# Fitting a helical minibinder to an acidic surface with nonpolar patches

Acidic side chains are comfortable in water, and covering them costs energy unless they receive new polar partners. Exposed nonpolar side chains, by contrast, favor burial. This site on a WxL domain-containing protein from Cytophagales posed both problems at once, with aspartates and a glutamate scattered among leucine, proline and phenylalanine residues on its strands and loops.

The target sequence: MKNVIKLRMLAAVALVSFAFTSKAFAQLPTDNENVYVSLELQGVLDLTLVTNPNLDFVFSTIPQYQNGITKTNATELRVEATVAWDLAVNAETATWENFETYSSAGSTAVLSDIIGVRAIDAAGNSLIDGGGVANTYFNLTGTDQLPIIGDVTGTVDAGDAPGAPGSYLTSPDTHQFRIDYRLSPGLDTYTAGYYGINLIYTLAEDL

The starting minibinder, 73 residues long: SSEDDDRRIAEAARRVAEFRRRLERLGRGERYEGLVQILAQFLEKVYRSGDSERLRLFERRLRRKERALERLE

All structures here were computed, and the binding outcomes drawn from them are predictions, not measurements. A script chose the replacements, and each mutant was built from the best design so far and compared with it. The starting design could not be placed reliably on the target, so its residues had no assignable contacts.

## Positions along helices 2 and 3

The first mutant carried Leu35→Asn in the binder's second helix. Computed binding went down. The mutant had no dependable placement either, but asparagine is more polar than leucine and less suited to a helix, and either property may have mattered.

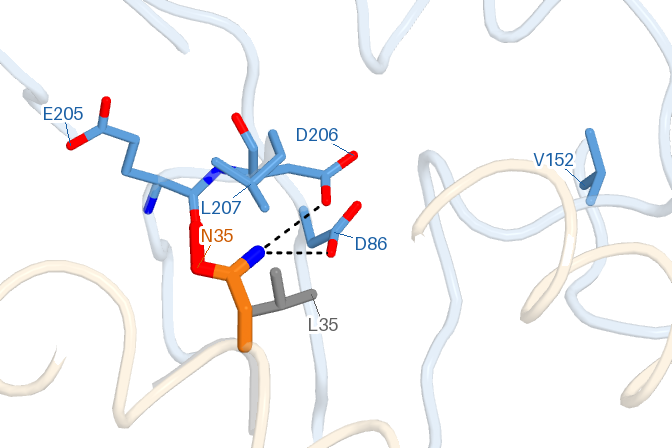
Leu35→Asn, with the old side chain gray, the new one orange, and target residues including Asp86, Asp206 and Leu207 blue. These views use one predicted model apiece and draw its polar contacts as dashes; the text goes by what most predictions agree on, which may be fewer bonds.

In helix 3, Lys65→His exchanged a long, positive side chain for a mostly neutral ring. The replacement was predicted to be harmful. No contacts could be trusted, though giving up positive charge against an acidic site was a plausible cost.

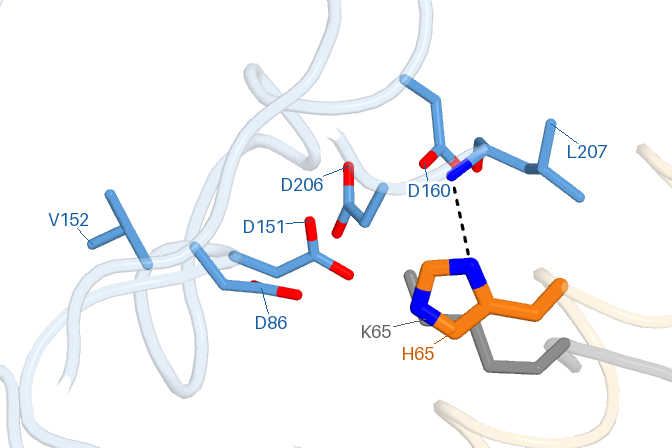
Lys65→His, shown with target residues including Asp86, Asp151 and Asp206.

Leu35→Gln tested a longer amide, more at home in a helix than asparagine. It was expected to reduce affinity. The geometry remained uncertain, but the two amides together suggested that losing nonpolar character mattered more than helix preference.

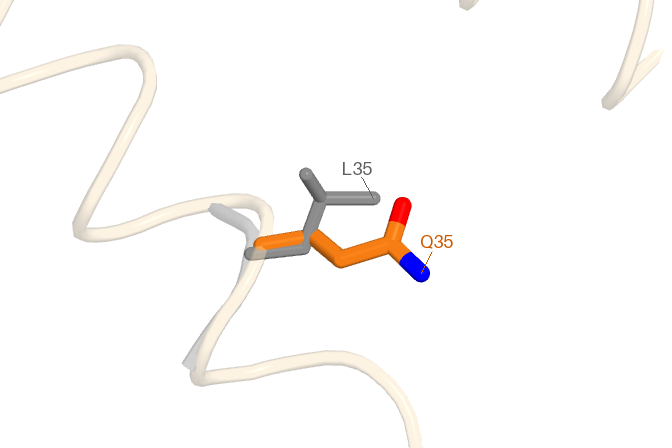
Leu35→Gln, with the old binder laid onto the new pose and no target residue close enough to draw.

The next mutant combined Arg31→His and Leu39→Trp, both in helix 2. The result was a predicted loss. Lost charge or the bulky indole could have been responsible, and there was no reliable complex to consult.

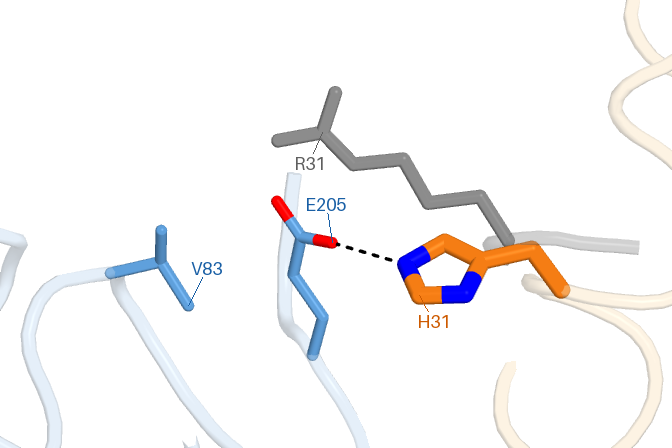
Arg31→His beside the target's Val83 and Glu205.

Gln37→Ser and Phe42→Asn put two smaller, polar residues into the same helix. Together they were predicted to destabilize the complex. Contacts offered no explanation, although the pair removed an aromatic surface and probably made the helix less stable.

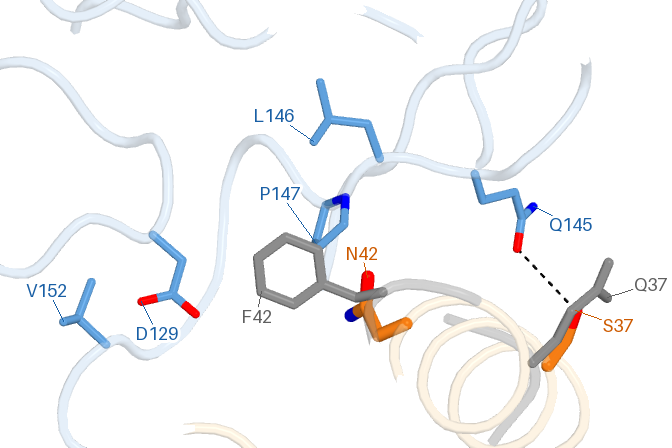
Phe42→Asn and Gln37→Ser, with target residues including Gln145, Leu146 and Pro147.

Arg31→Gly removed a side chain from helix 2, while Leu57→Lys added a charge to helix 3. Computed binding fell. With the placement unresolved, extra backbone flexibility and the missing leucine were both possible causes.

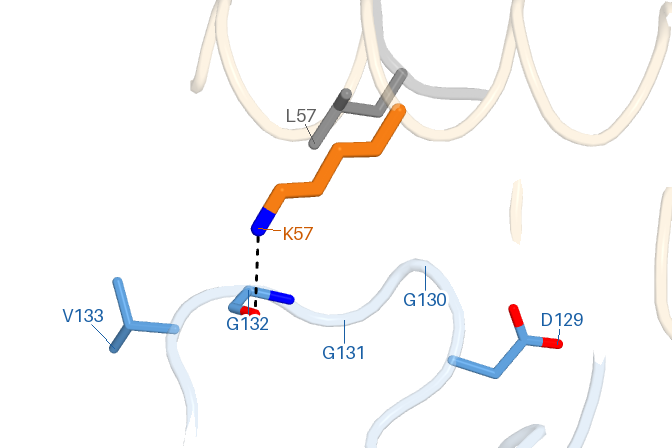
Leu57→Lys alongside the target stretch from Asp129 to Val133.

Another mutant paired Arg31→Asn with Leu35→Lys, moving a positive charge about one turn along helix 2. This was predicted to be harmful. It fitted a preference for a nonpolar residue at position 35, but the second replacement and an uncertain pose made the evidence weak.

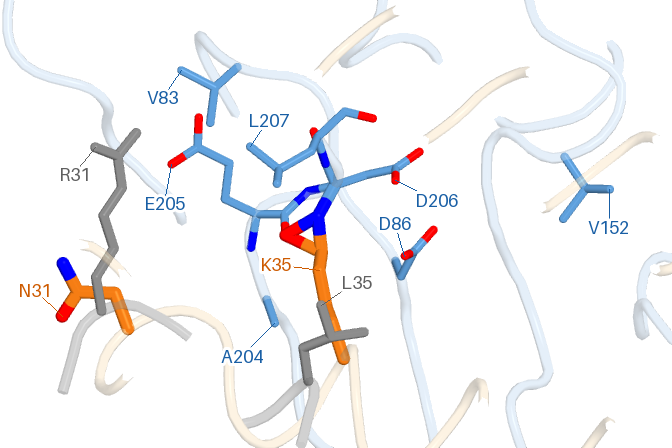
Leu35→Lys and Arg31→Asn, with target residues including Glu205, Asp206 and Leu207.

Near the end of helix 3, Ala68→Tyr replaced a methyl group with a large aromatic side chain. Affinity was expected to drop. The position may have had little spare room, though the model was too uncertain to establish a clash.

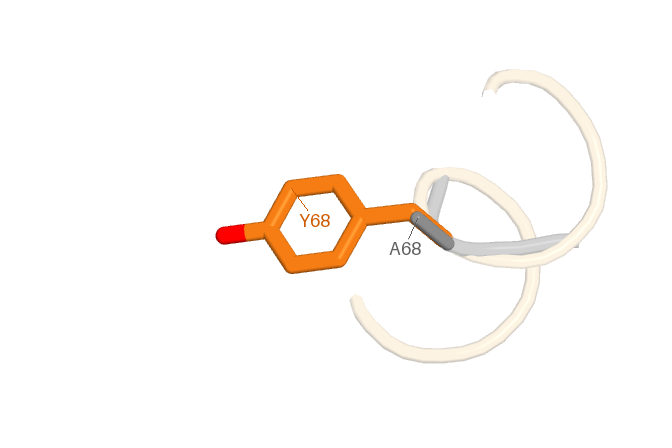
Ala68→Tyr, with the old binder superimposed on the new pose and no target residue within drawing range.

Tyr32→Glu and Phe42→Arg turned two aromatic residues of helix 2 into charged ones. The pair brought a predicted loss. No credible pose emerged, but charged groups generally cost more to bury than the rings they replaced.

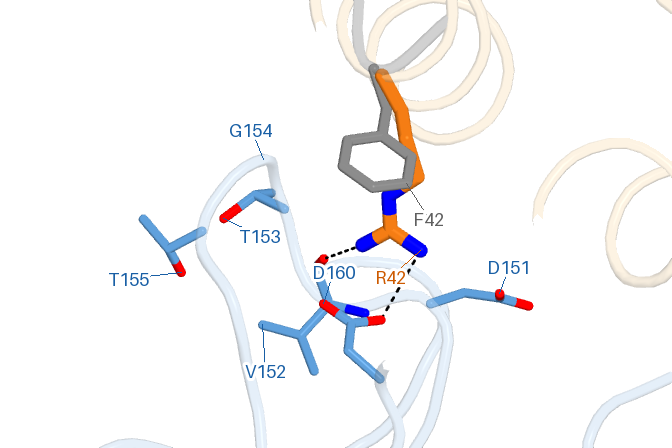
Phe42→Arg, with the old binder laid onto the new pose, near target residues including Asp151, Val152 and Asp160.

At the same positions, Tyr32→Asn and Phe42→Leu introduced no charge and kept position 42 nonpolar. Computed binding again went down, with no clear placement. One or both rings may have supplied a shape that the smaller residues could not match.

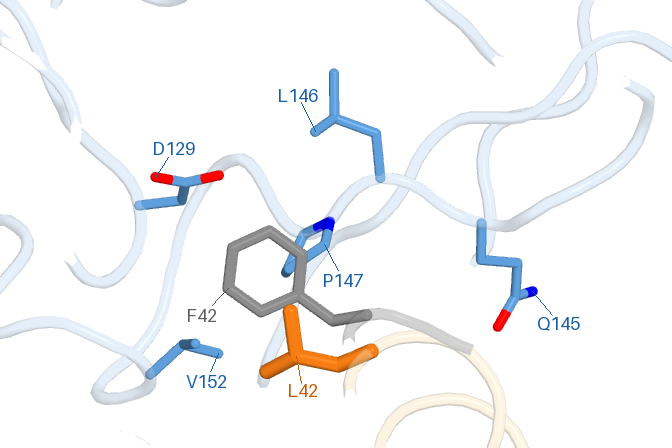
Phe42→Leu, with target residues including Gln145, Leu146 and Pro147.

Ile38→Gly took a branched side chain out of the middle of helix 2. It was predicted to destabilize the complex. Contacts could not be assigned, but glycine offers little packing surface and tends to loosen helices.

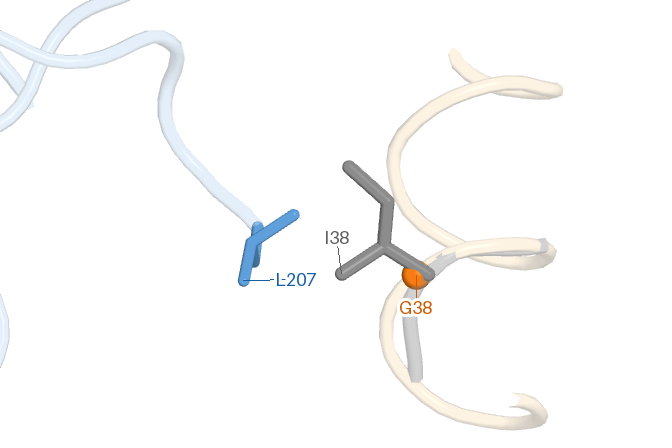
Ile38→Gly and the target's Leu207, with the old binder overlaid on the new pose.

Phe42→Arg returned, this time with Lys65→Leu, so that helix 2 gained a positive charge and helix 3 gave one up. The combination was expected to reduce affinity. Its pose was doubtful, and since both positions had figured in earlier predicted losses, either could have contributed.

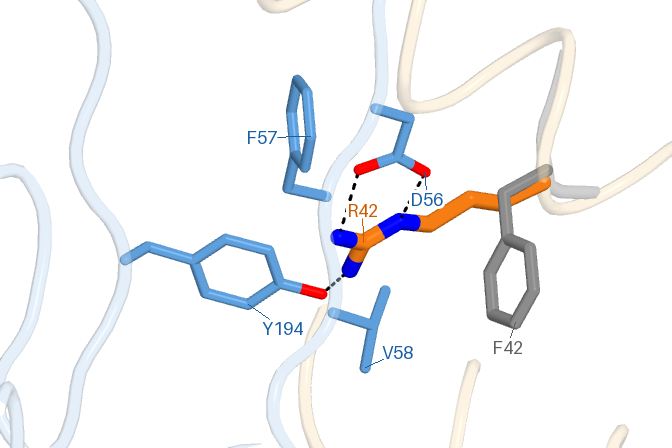
Phe42→Arg, with the old binder laid onto the new pose, beside the target's Asp56, Phe57, Val58 and Tyr194.

Tyr32→Lys changed position 32 on its own. It was predicted to be harmful. Although the binding geometry stayed unresolved, this was more direct evidence that the tyrosine was useful, perhaps for its broad ring.

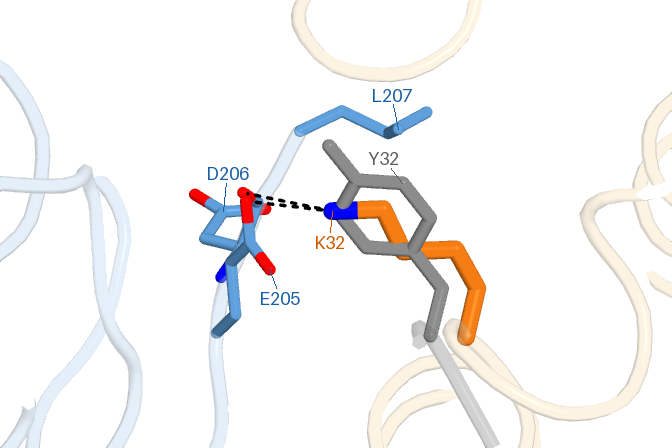
Tyr32→Lys with the target's Glu205, Asp206 and Leu207.

Lys45→Glu reversed a charge on helix 2, and Leu69→Tyr enlarged a side chain on helix 3. Computed binding declined, leaving the starting sequence as the best design so far. Repulsion from the acidic target was one possible reason, but no trustworthy contacts supported it.

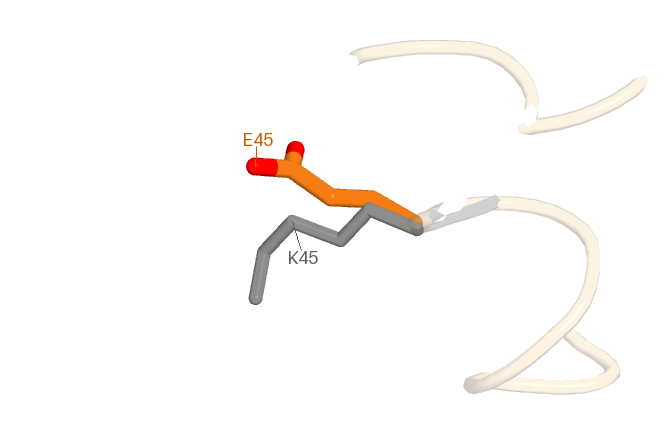
Lys45→Glu, with the old binder superimposed on the new pose and no target residue near enough to show.

## The polar side chains of helix 2

Gln37→Glu added an acid midway along helix 2, while Glu44→Arg turned an acid into a base two turns later. Neither old residue had known contacts. The pair was predicted to be helpful, and both replacements were carried forward in the new best design so far.

The binder now had an interpretable pose. Its Arg44 formed a salt bridge with Asp144 in a target loop, while Glu37 only grazed the target's Gln145. Turning a possible repulsion into an attraction seemed the likelier explanation, although neither replacement was tested alone.

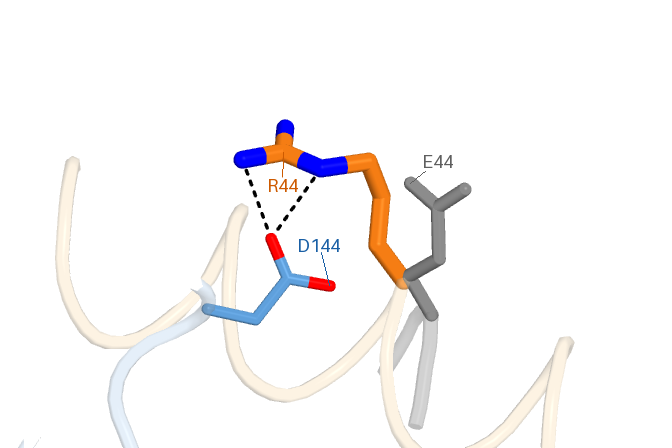
Glu44→Arg beside the target's Asp144.

Next came Lys45→His. The lysine had hydrogen-bonded to the target's Thr141 and to the backbone of Asn139, and had rested against Thr141 and Leu146. The replacement produced a large predicted gain and was kept.

His45 retained a hydrogen bond to Thr141 and contact with Leu146, but gave up the bond to Asn139. Nearby, the binder's Phe42 now also lay against Leu146. A compact, mostly neutral ring may have been easier to bury beside that leucine than a charged side chain, letting the helix settle more snugly. That reading also fitted the earlier mutant containing Lys45→Glu.

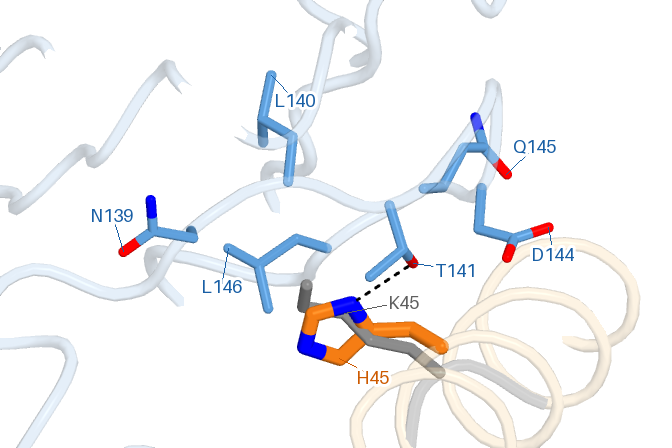
Lys45→His, with target residues including Asn139, Thr141 and Leu146.

## Around the target's Pro147 and C-terminus

Tyr32→Glu and Ile38→Pro were then made together. The binder's Tyr32 had lain across the target's last residues, Glu205, Asp206 and Leu207, while Ile38 had touched Ala88 and Pro147 in the target's strands. Computed binding dropped sharply, and neither replacement was retained.

This mutant could no longer be placed with confidence. Glutamate would have brought negative charge to an acidic stretch, and proline, which lacks a backbone amide hydrogen, probably distorted helix 2. Either might have been enough.

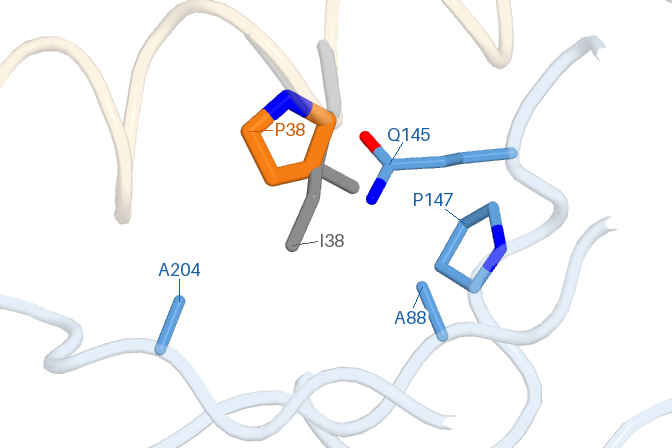
Ile38→Pro, with the mutant laid onto the earlier design's pose, near the target's Ala88, Gln145, Pro147 and Ala204.

In helix 3, Arg61→Tyr replaced a residue that had formed a salt bridge with the target's Asp86 and leaned on Pro147. It was predicted to stabilize the complex and was carried forward.

Tyr61 hydrogen-bonded to Asp86 and stayed against Pro147. Elsewhere, the binder's His45 gained contact with the target's Asp144, while its Leu35 lost contact with Asp206. Tyrosine plausibly suited both of its neighbors, offering a hydroxyl to the acid and a flat aromatic face to the proline.

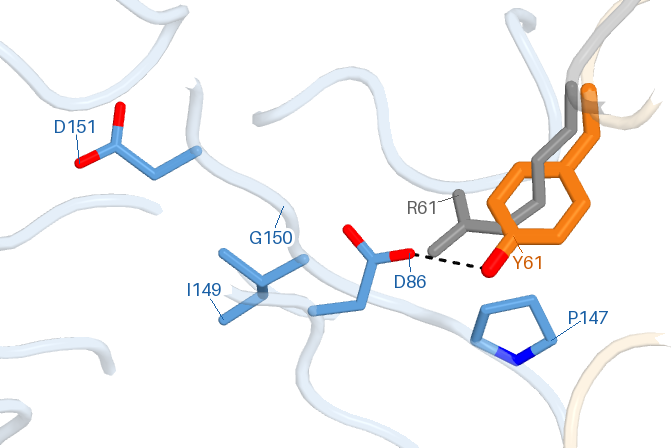
Arg61→Tyr, with target residues including Asp86 and Pro147.

## The whole interface

The best design overall carried Gln37→Glu, Glu44→Arg, Lys45→His and Arg61→Tyr. Its computed binding was far better than that of the start, and its interface was modeled with confidence.

Its sequence: SSEDDDRRIAEAARRVAEFRRRLERLGRGERYEGLVEILAQFLRHVYRSGDSERLRLFERYLRRKERALERLE

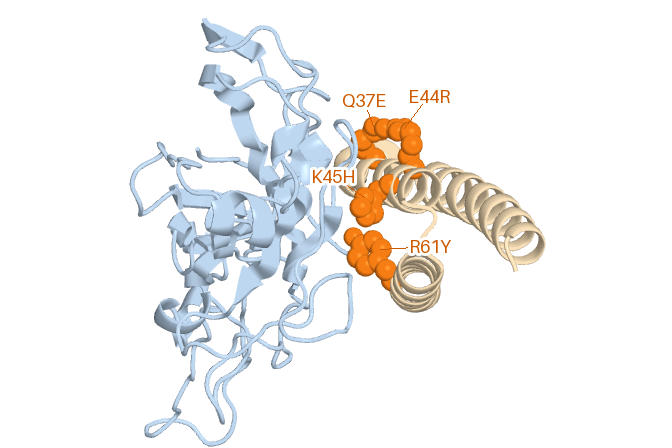
The final complex, with the target pale blue, the binder pale orange, and side chains that differ from the start as orange spheres.

The predictions favored nonpolar side chains over the target's nonpolar patches. The binder's Ile38 covered Ala88 and Pro147, and Phe42 covered Leu146 and Pro147. Its Phe19, Tyr32, Leu35 and small Ala68 gathered around the target's Leu207, while Arg54 and Leu57 met the target's Phe138.

They also favored positive partners for the target's acids: binder Arg31 for Glu205, Arg44 and Arg48 for Asp144, and Lys65 for Asp86 and Asp206. Of these, only Lys65 was tested alone. At binder positions 45 and 61, where polar and nonpolar target groups sat together, rings able to hydrogen-bond were preferred to long cations, with histidine at 45 and tyrosine at 61.

The changes to avoid, by these predictions, were polar residues at 35, glycine or proline at 38, loss of the rings at 32 and 42, loss of the charge at 65, and bulk at 68. These cautions remained tentative, since they came from mutants with uncertain poses, many carrying two replacements at once.